# Designing an antibody against very short patch repair endonuclease

A proline stands in a loop just past the end of a helix, offering a binder both a nonpolar ring and a backbone carbonyl. It belongs to our target, the bacterial very short patch repair endonuclease. Our binder is an antibody Fv. All structures and outcomes here are model predictions, and none comes from an experiment.

Target sequence: MARIKGKDTLPERQVAALLSPHGLSWESHAADLPGRPDLVFRDAKVVVFVDGDFWHGWRFPQWRDKLSVEWEAKIKRNRERDVRNQRKLRRMGWKVVRLWEHQICDNPDSAKRRVLVALGLEPLMELLT

Starting Fv: VH: EVQLQQSGPELVKPGASVKISCKASGYTFTFVAMNWMKQSPEKSLEWIGEIRPKSGSTTDNQKFKAKATLTVDKSSSTAYMQLKSLTSEDSAVYYCARGHSLYWGQGTSVTVSS VL: DIVLTQSPASLAVSLGQRATISCRASESISSSSGGYLQWYQQKPGQPPKVLIYAASYLESGVPARFSGSGSGTDFSLNIHPVEEDDIAMYFCQQVYKRPSTFGGGTKLEIK

Predicted structure:
């Protein structure tokens, strides 16, 4: 049985810390959902992906020419899989929040608020980039 | 906008009971625990307990277990704390707060006097 | 119960200088999920206001002159430069174990 292990990456630990004052609980790396989301809030039907910028291709079109053919194909495949999984989750009625590594590091409060808004714990207001 | 609106000040006699309300708005009431705190003059803040609105279950500070009873009304998104057998030591400002004390109500002053 | 010891109980600082408030826990309050210490400012007649959560994260709308640091049992709140608006009580809180507990508070004044 191959599944993504519940390994706490630094960005995942940062997200957990950002959510800690809210007294929330979630399932980690749920294997029964497309893409094995890093955080799953079943009652609210919210999933959170915590993506590494490189492996999931943040701004991939802008730096893909710097990669070998093998690496370019791997990142492209990951991006395409992410889109398919996200589409599947939305068809199942889930809200999908995708937090990129740089967003968590550079603007942690905005990353936190995106999760809270999706959970209905903060009012929907202008989301800052 | 997340708001916690508490009921007004209470002036009561020793031995009486009081029920403080905390009406929540601007978020899904059942997704986050409601916490209660006591702040006495010249004393630090004390955590009384928390209630999970979906189930109605509580986690109480043993110091306050005989003093305070926490309840909720899901239909009105309101949390309640009943304080019983009041003494002068219960004179304080009481706060509700969402989650681990991130959003606070405005406070409810309770004065116990003979 | 985890006891939080704040020091000093009272602090007088000149405008523009640094104020440092210490919070020491009777046992470690860190875990793999992050820090479990919060810092609050409270002015008379108002509820406490969160300044810092998870030991070092600045709450939205709080000026950058506030900062938090520390881990394990030793935590600090720094205010630099101190401004007139900072006259208040300051509390730390641990949310690691039940019952949640608070420090005894620190009164900050401008001298």
């Amino acid at each position: 049985m191959a599944r993504i292990k519940g390994k706490d990456t630094l960005p995942e630990r940062q997200v957990a810390a950002l959510l800690s004052p809210h007294g929330l609980s979630w399932e980690s790396h749920a294997a029964d959902l497309p893409g094995r989301p890093d955080l799953v809030f079943r009652d609210a039907k919210v999933v959170v992906f915590v993506d590494g910028d490189f492996w999931h291709g943040w701004r991939f079109p802008q730096w893909r020419d710097k990669l070998s053919v093998e690496w370019e194909a791997k990142i492209k495949r990951n991006r395409e899989r992410d889109v398919r999984n996200q589409r599947k989750l939305r068809r199942m009625g889930w809200k999908v929040v995708r937090l990129w590594e740089h967003q968590i590091c550079d603007n942690p409060d905005s990353a936190k608020r995106r999760v809270l808004v999706a959970l209905g714990l903060e009012p929907l207001m202008e989301l800052l980039t | 906008e997340v708001q916690l609106q508490q009921s007004g000040p209470e002036l009561v006699k020793p031995g009486a009971s009081v029920k403080i309300s905390c009406k929540a708005s601007g978020y899904t009431f059942t997704f986050v625990a409601m916490n209660w705190m006591k702040q006495s003059p010249e004393k630090s803040l004390e955590w009384i307990g928390e209630i999970r609105p979906k189930s109605g279950s509580t986690t109480d500070n043993q110091k306050f277990k005989a003093k305070a009873t926490l309840t909720v009304d899901k239909s009105s998104s309101t949390a309640y704390m009943q304080l019983k057998s009041l003494t002068s030591e219960d004179s304080a400002v009481y706060y509700c707060a969402r989650g681990h004390s991130l959003y606070w109500g405005q406070g409810t002053s309770v004065t116990v006097s003979s | 119960d985890i006891v939080l010891t704040q020091s000093p109980a009272s602090l007088a600082v000149s405008l523009g200088q640094r104020a440092t408030i210490s919070c020491r826990a009777s046992e470690s309050i860190s875990s793999s999920s992050g820090g479990y210490l919060q810092w609050y400012q409270q002015k008379p007649g108002q509820p406490p206001k969160v300044l810092i959560y998870a030991a070092s994260y600045l709450e939205s709308g709080v000026p950058a002159r506030f900062s938090g640091s520390g881990s394990g049992t030793d935590f600090s709140l720094n205010i630099h430069p101190v401004e007139e608006d900072d006259i208040a009580m300051y509390f730390c809180q641990q949310v690691y174990k039940r019952p949640s507990t608070f420090g005894g508070g620190t009164k900050l004044e401008i001298k």

Binder residues carry HC for heavy chain or LC for light chain, numbered sequentially along each chain. Residues without a prefix, like that proline, Pro21, are the target's. Each mutant is compared with the parent, the best design so far.

## Glycine in place of LC Tyr53

This framework tyrosine lies against Leu18, Pro21 and Lys112, and hydrogen-bonds to the lysine. With glycine, the binder is predicted to end up binding worse. The model cannot place the mutant reliably, but losing both ring and hydroxyl probably leaves this patch uncovered.

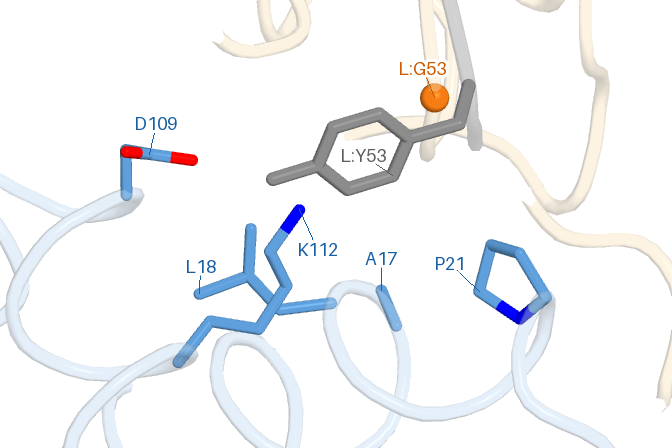
Glycine replacing LC Tyr53 near Leu18, Pro21 and Lys112, with the old side chain gray, the new residue orange and the target blue. The close-ups each come from a single predicted structure, whose polar contacts are dashed; only those that persist from model to model count as bonds in the text.

## Serine in place of HC Arg98, methionine of HC Leu102, glycine of LC Ser33

HC Arg98 forms a salt bridge with Glu122, rests on Leu121, and hydrogen-bonds to His22 and the Leu121 backbone. HC Leu102 touches His22, and LC Ser33 makes a backbone hydrogen bond with Ala17. Placed in the parent, these mutations shift predicted binding very unfavorably. No trustworthy pose emerges. Losing arginine's charge and reach is a plausible cause, though untested alone.

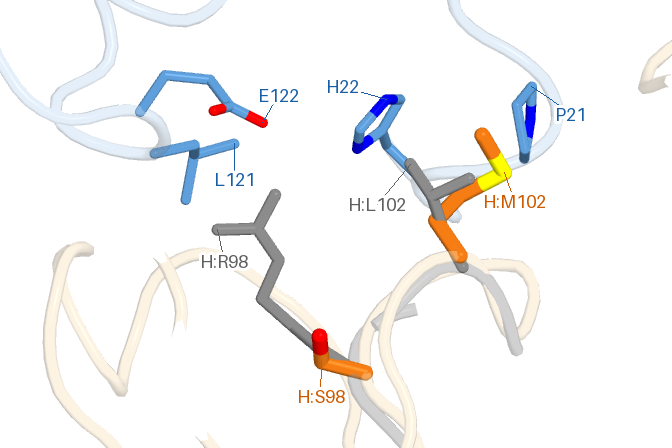
HC Ser98 and HC Met102, overlaid on the parent's pose, near His22, Leu121 and Glu122.

## Glutamine in place of LC Tyr36

This tyrosine has no stable contact with the target. What glutamine does to modelled binding is strengthen it, and the mutant becomes the parent. The new side chain only grazes Ser20, too little to explain the gain.

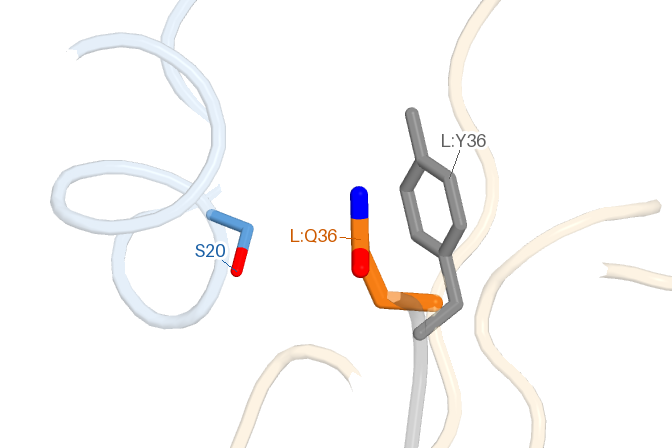
Glutamine replacing LC Tyr36 beside Ser20.

## Leucine in place of HC Phe31

The phenylalanine lies against Asp43 and Ala44. For predicted binding, leucine is detrimental. It contacts Leu121 instead, suggesting that an aromatic ring reaches the Asp43 and Ala44 surface better.

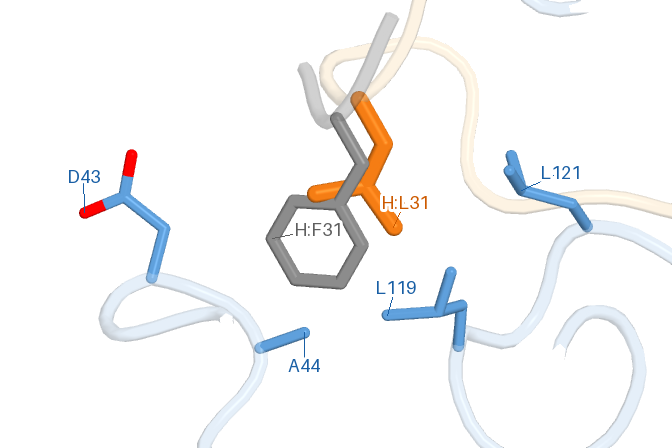
Leucine replacing HC Phe31 among Asp43, Ala44, Leu119 and Leu121.

## Histidine in place of HC Gly26, serine of HC Arg98

HC Gly26 brushes Pro123, while HC Arg98 engages His22, Leu121 and Glu122. With this pair, the binder is expected to bind far worse, and its pose is uncertain. Both mutants with serine here fare badly, which implicates the lost arginine without isolating it.

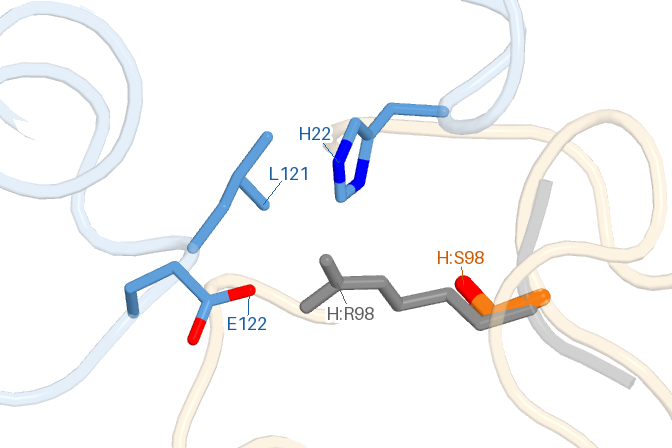
HC Ser98, overlaid on the parent's pose, near His22, Leu121 and Glu122.

## Tryptophan in place of LC Tyr53, threonine of LC Ser60

LC Tyr53 covers Leu18 and Pro21 and bonds to Lys112; LC Ser60 just reaches Asp109. In the parent, these mutations move computed binding sharply for the worse. There is no dependable pose to inspect, but tryptophan is bulkier and lacks the hydroxyl, so it may fit poorly.

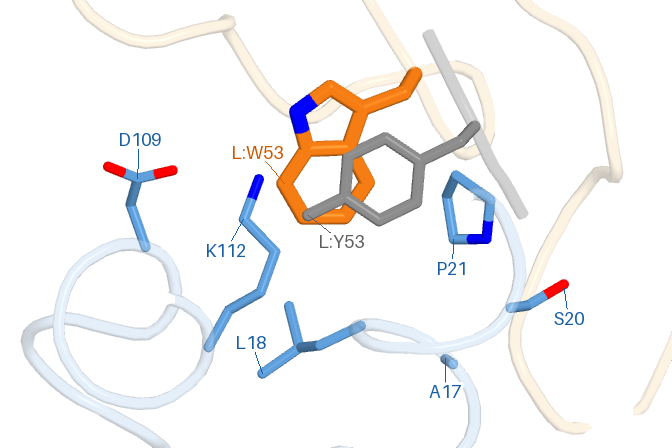
Tryptophan replacing LC Tyr53 near Leu18, Pro21 and Lys112.

## Arginine in place of HC His100, proline of LC Ser32

HC His100 sits against Pro21 and Gly23 and hydrogen-bonds to the backbones of Ser20 and Pro21. LC Ser32 grazes Arg13. What the pair does to predicted binding is weaken it. Arginine keeps those contacts except the Ser20 bond, the proline's backbone bonds to Arg13, and LC Ser33 settles against Ala17. The lost bond or a stiffer light-chain loop could be responsible.

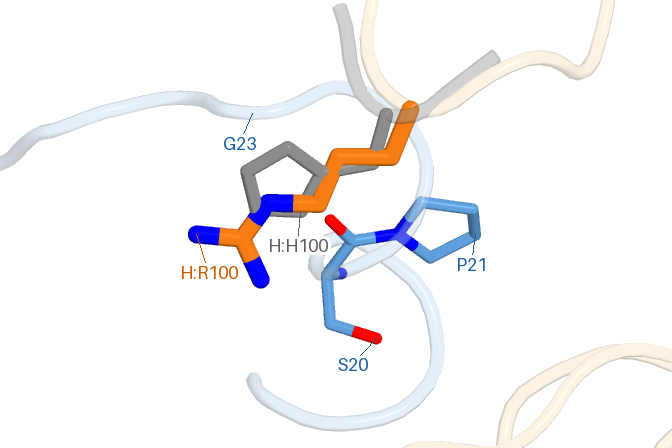
Arginine replacing HC His100 beside Ser20, Pro21 and Gly23.

## Isoleucine in place of HC Gly26, lysine of HC Phe31, arginine of LC Ser60

HC Phe31 covers Asp43 and Ala44, while HC Gly26 and LC Ser60 only skim Pro123 and Asp109, respectively. For modelled binding, the combination is highly detrimental, and the pose is unresolved. Positive charges near aspartates evidently guarantee nothing; losing the ring or the flexible glycine may cost more.

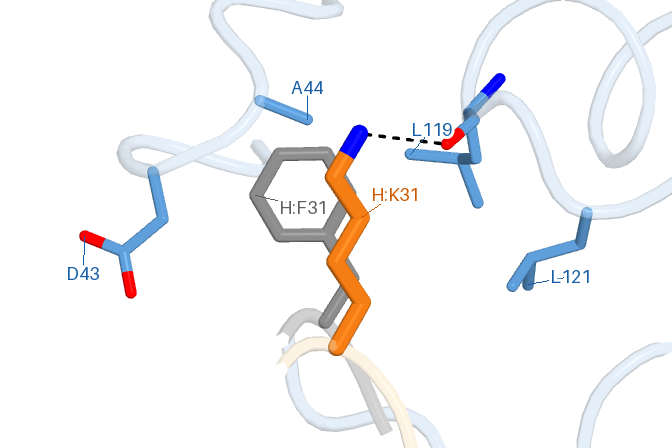
Lysine replacing HC Phe31 near Asp43 and Ala44.

## Tyrosine in place of LC Ser33, serine of LC Gln36

In this parent LC Ser33 has no lasting contact, and LC Gln36 grazes Ser20. With both mutated, the binder is predicted to bind about as well as before, so the parent stays. Tyrosine lies along Ala16, Ala17 and Ser20, while the new serine holds no contact. A gain and a loss may cancel.

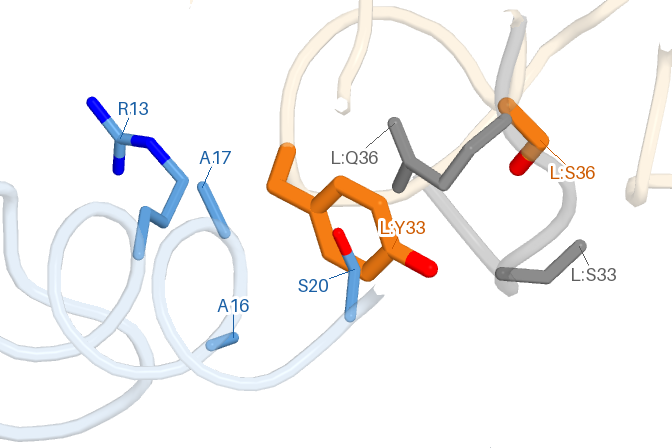
LC Tyr33 and LC Ser36 near Ala16, Ala17 and Ser20, with the parent overlaid on the new pose.

## Phenylalanine in place of HC Tyr27, glutamine of HC Thr28

HC Tyr27 rests on Leu121, and HC Thr28 shares a backbone hydrogen bond with Gly120. Placed in the parent, the pair shifts predicted binding favorably, and both are carried forward.

Those contacts persist, and glutamine also lies against Gly120. HC Ala33 now meets Gly23 with packing and a backbone bond, and HC Arg52 bonds to the Gly23 backbone too. Meanwhile HC His100 stops packing against Pro21 and Gly23, and HC Leu102 leaves His22. The benefit may come from this resettling of the heavy chain.

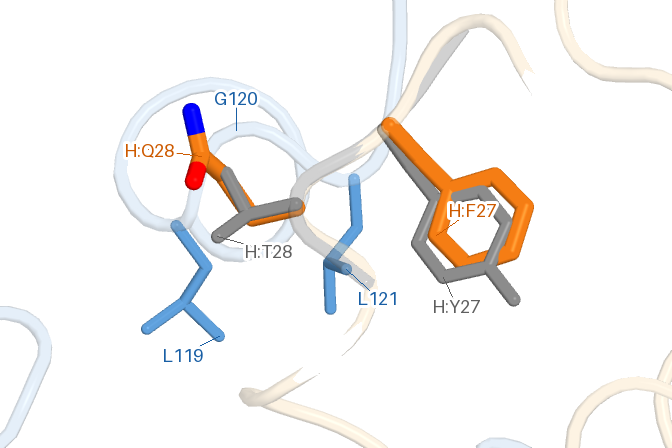
HC Phe27 and HC Gln28 beside Leu119, Gly120 and Leu121.

## Tyrosine in place of HC Phe31, leucine of HC Lys54

Both old residues touch Asp43, and HC Phe31 also meets Ala44. What these mutations do to computed binding is leave it about as is, and neither is kept. The same contacts remain, suggesting that a hydroxyl on the ring is tolerated and the lysine's charge is dispensable in this setting.

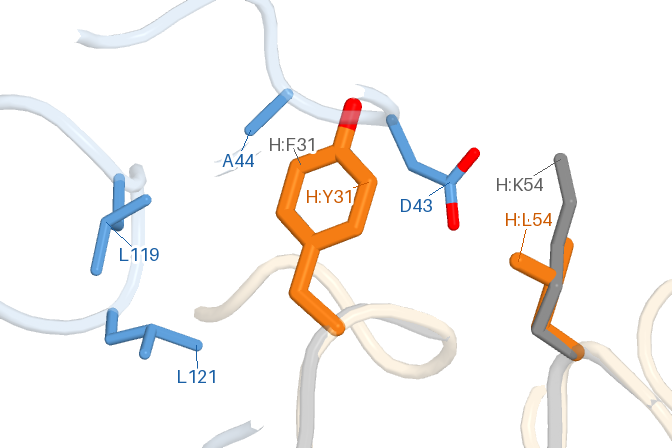
HC Tyr31 and HC Leu54 near Asp43 and Ala44.

## Tyrosine in place of HC Phe31, arginine of HC Ala33, glutamine of LC Val95

HC Phe31 covers Asp43 and Ala44, HC Ala33 holds Gly23, and LC Val95 has no steady partner. For predicted binding, this set is strongly detrimental. Tyrosine preserves the ring's contacts, arginine adds a bond to the Gly23 backbone as HC Arg52 loses its own, and glutamine finds no partner. HC His100 and HC Leu102 regain their earlier packing. These contacts do not explain so large a drop.

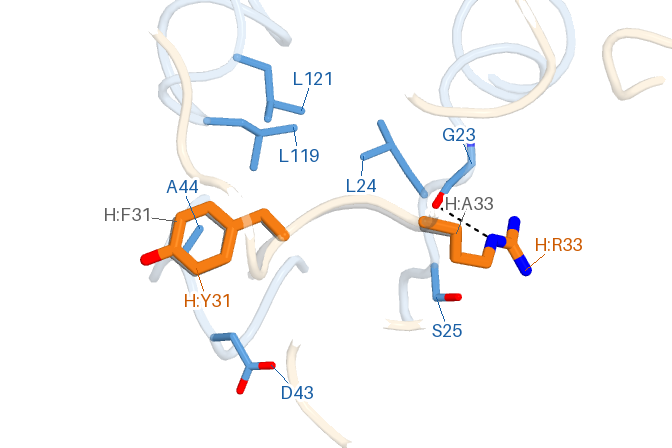
HC Tyr31 and HC Arg33 near Gly23, Asp43 and Ala44.

## Tryptophan in place of HC Phe31, arginine of LC Ser32, glutamate of LC Tyr53

HC Phe31 meets Asp43 and Ala44, LC Ser32 now rests on Arg13, and LC Tyr53 spans Leu18, Pro21 and Lys112. With all three changed, the binder ends up binding far worse in the model.

Tryptophan keeps the ring's contacts, and arginine adds a salt bridge with Asp8. Glutamate pairs with Lys112 and bonds to His22, but leaves Leu18 and Pro21, while HC Ser101 trades a backbone bond with Pro21 for contact with His22. Salt bridges probably cannot replace the lost nonpolar cover.

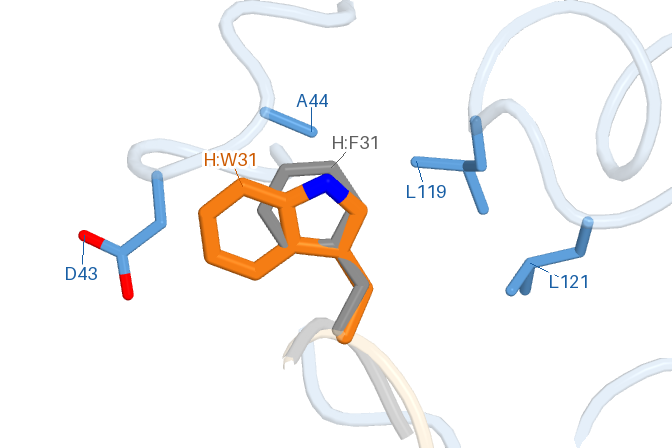
Tryptophan replacing HC Phe31 near Asp43 and Ala44.

## Serine in place of HC Arg52, leucine of LC Gln38, tryptophan of LC Tyr53

HC Arg52 bonds to the Gly23 backbone, LC Gln38 brushes Pro21, and LC Tyr53 holds Leu18, Pro21 and Lys112. In the parent, these mutations shift expected binding very unfavorably.

Serine loses the Gly23 bond, and leucine still only brushes Pro21. Tryptophan touches Leu18 and Lys112 but gives up Pro21 and the hydrogen bond. HC Val32 gains Leu24, yet HC Ser101 loses its Pro21 bond and LC Ala54 leaves Ala17. The larger ring may unseat its neighbors, though it is not the only suspect.

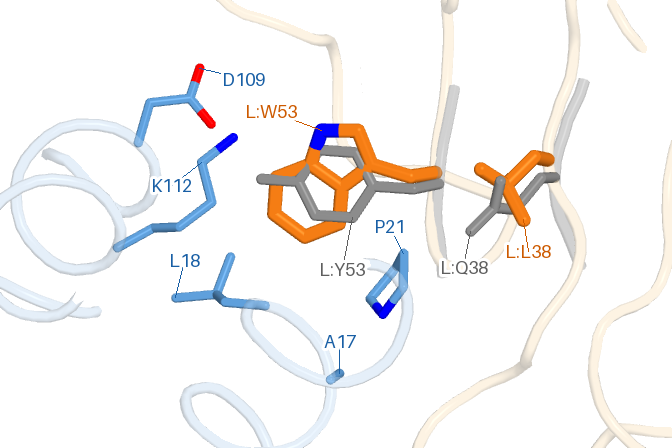
LC Trp53 and LC Leu38 near Leu18, Pro21 and Lys112.

## Glycine in place of LC Ser31

This serine makes no persistent contact. What glycine does to predicted binding is leave it essentially unchanged, and the parent stays. Glycine makes no stable contact either, so there is probably little at stake here.

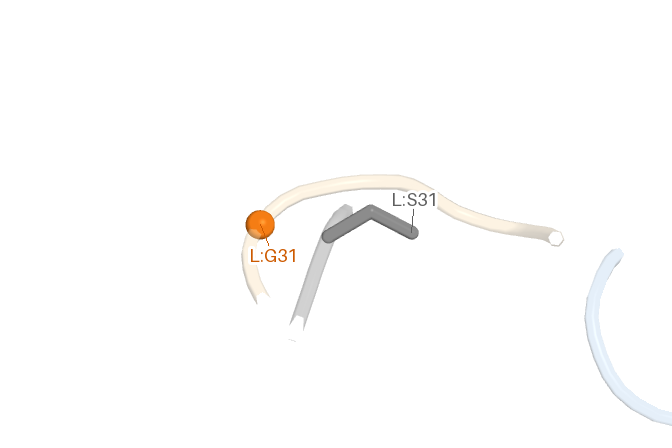
Glycine replacing LC Ser31, with no target residue close enough to draw.

## Arginine in place of HC Ala33, proline of HC Leu102, glutamine of LC Val95

HC Ala33 holds Gly23, while neither HC Leu102 nor LC Val95 has a steady contact. For modelled binding, the trio is beneficial, and it is kept.

Arginine retains Gly23 and adds hydrogen bonds to Ser25 and the Leu24 backbone. Glutamine bonds to the Ser20 backbone, and proline grazes His22. HC Arg52 releases Gly23, and LC Glu59 no longer sits near the like-charged Asp109. The same arginine and glutamine fared badly alongside HC Tyr31, so context matters: perhaps proline reshapes its loop, or retaining HC Phe31 helps.

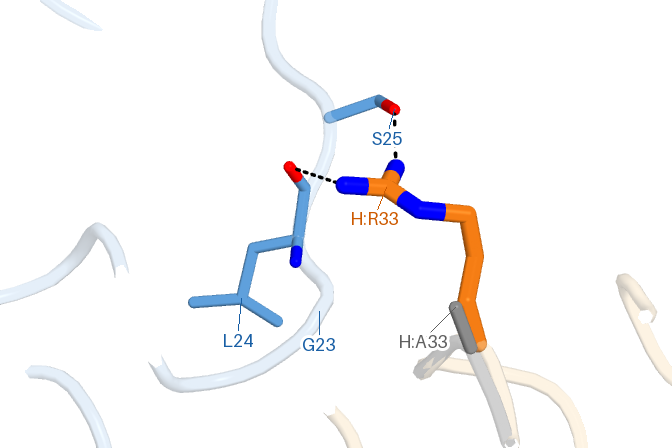
Arginine replacing HC Ala33 along Gly23, Leu24 and Ser25.

## What this target wants

That last mutant is the best design, with a confidently modelled interface and far better predicted binding than the start. It carries HC Phe27, HC Gln28, HC Arg33, HC Pro102, LC Gln36 and LC Gln95.

Final Fv: VH: EVQLQQSGPELVKPGASVKISCKASGFQFTFVRMNWMKQSPEKSLEWIGEIRPKSGSTTDNQKFKAKATLTVDKSSSTAYMQLKSLTSEDSAVYYCARGHSPYWGQGTSVTVSS VL: DIVLTQSPASLAVSLGQRATISCRASESISSSSGGQLQWYQQKPGQPPKVLIYAASYLESGVPARFSGSGSGTDFSLNIHPVEEDDIAMYFCQQQYKRPSTFGGGTKLEIK

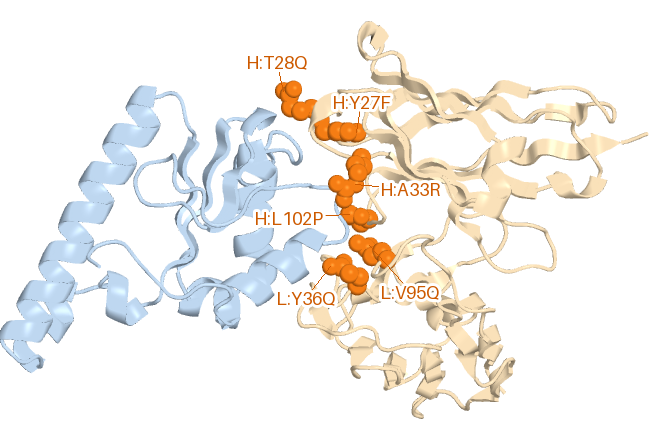
The final complex, target pale blue and binder pale orange, with side chains changed from the start as orange spheres.

The predictions favor LC Tyr53, whose ring covers Leu18 and Pro21 while its hydroxyl reaches Lys112. They favor HC Arg98 against Glu122 and Leu121, with nonpolar HC Phe27 and HC Val32 also on that leucine. Asp43 and Ala44 suit HC Phe31, with tyrosine tolerated in one setting. Long polar side chains, HC Arg33 and LC Gln95, can bond along the stretch from Ser20 to Ser25, but help only as part of the set with HC Pro102. LC Gln36 is preferred to tyrosine beside Ser20.

The predictions argue against replacing LC Tyr53, shortening HC Arg98, removing the ring of HC Phe31, or trading nonpolar packing for salt bridges, though several of these warnings rest on combined mutations.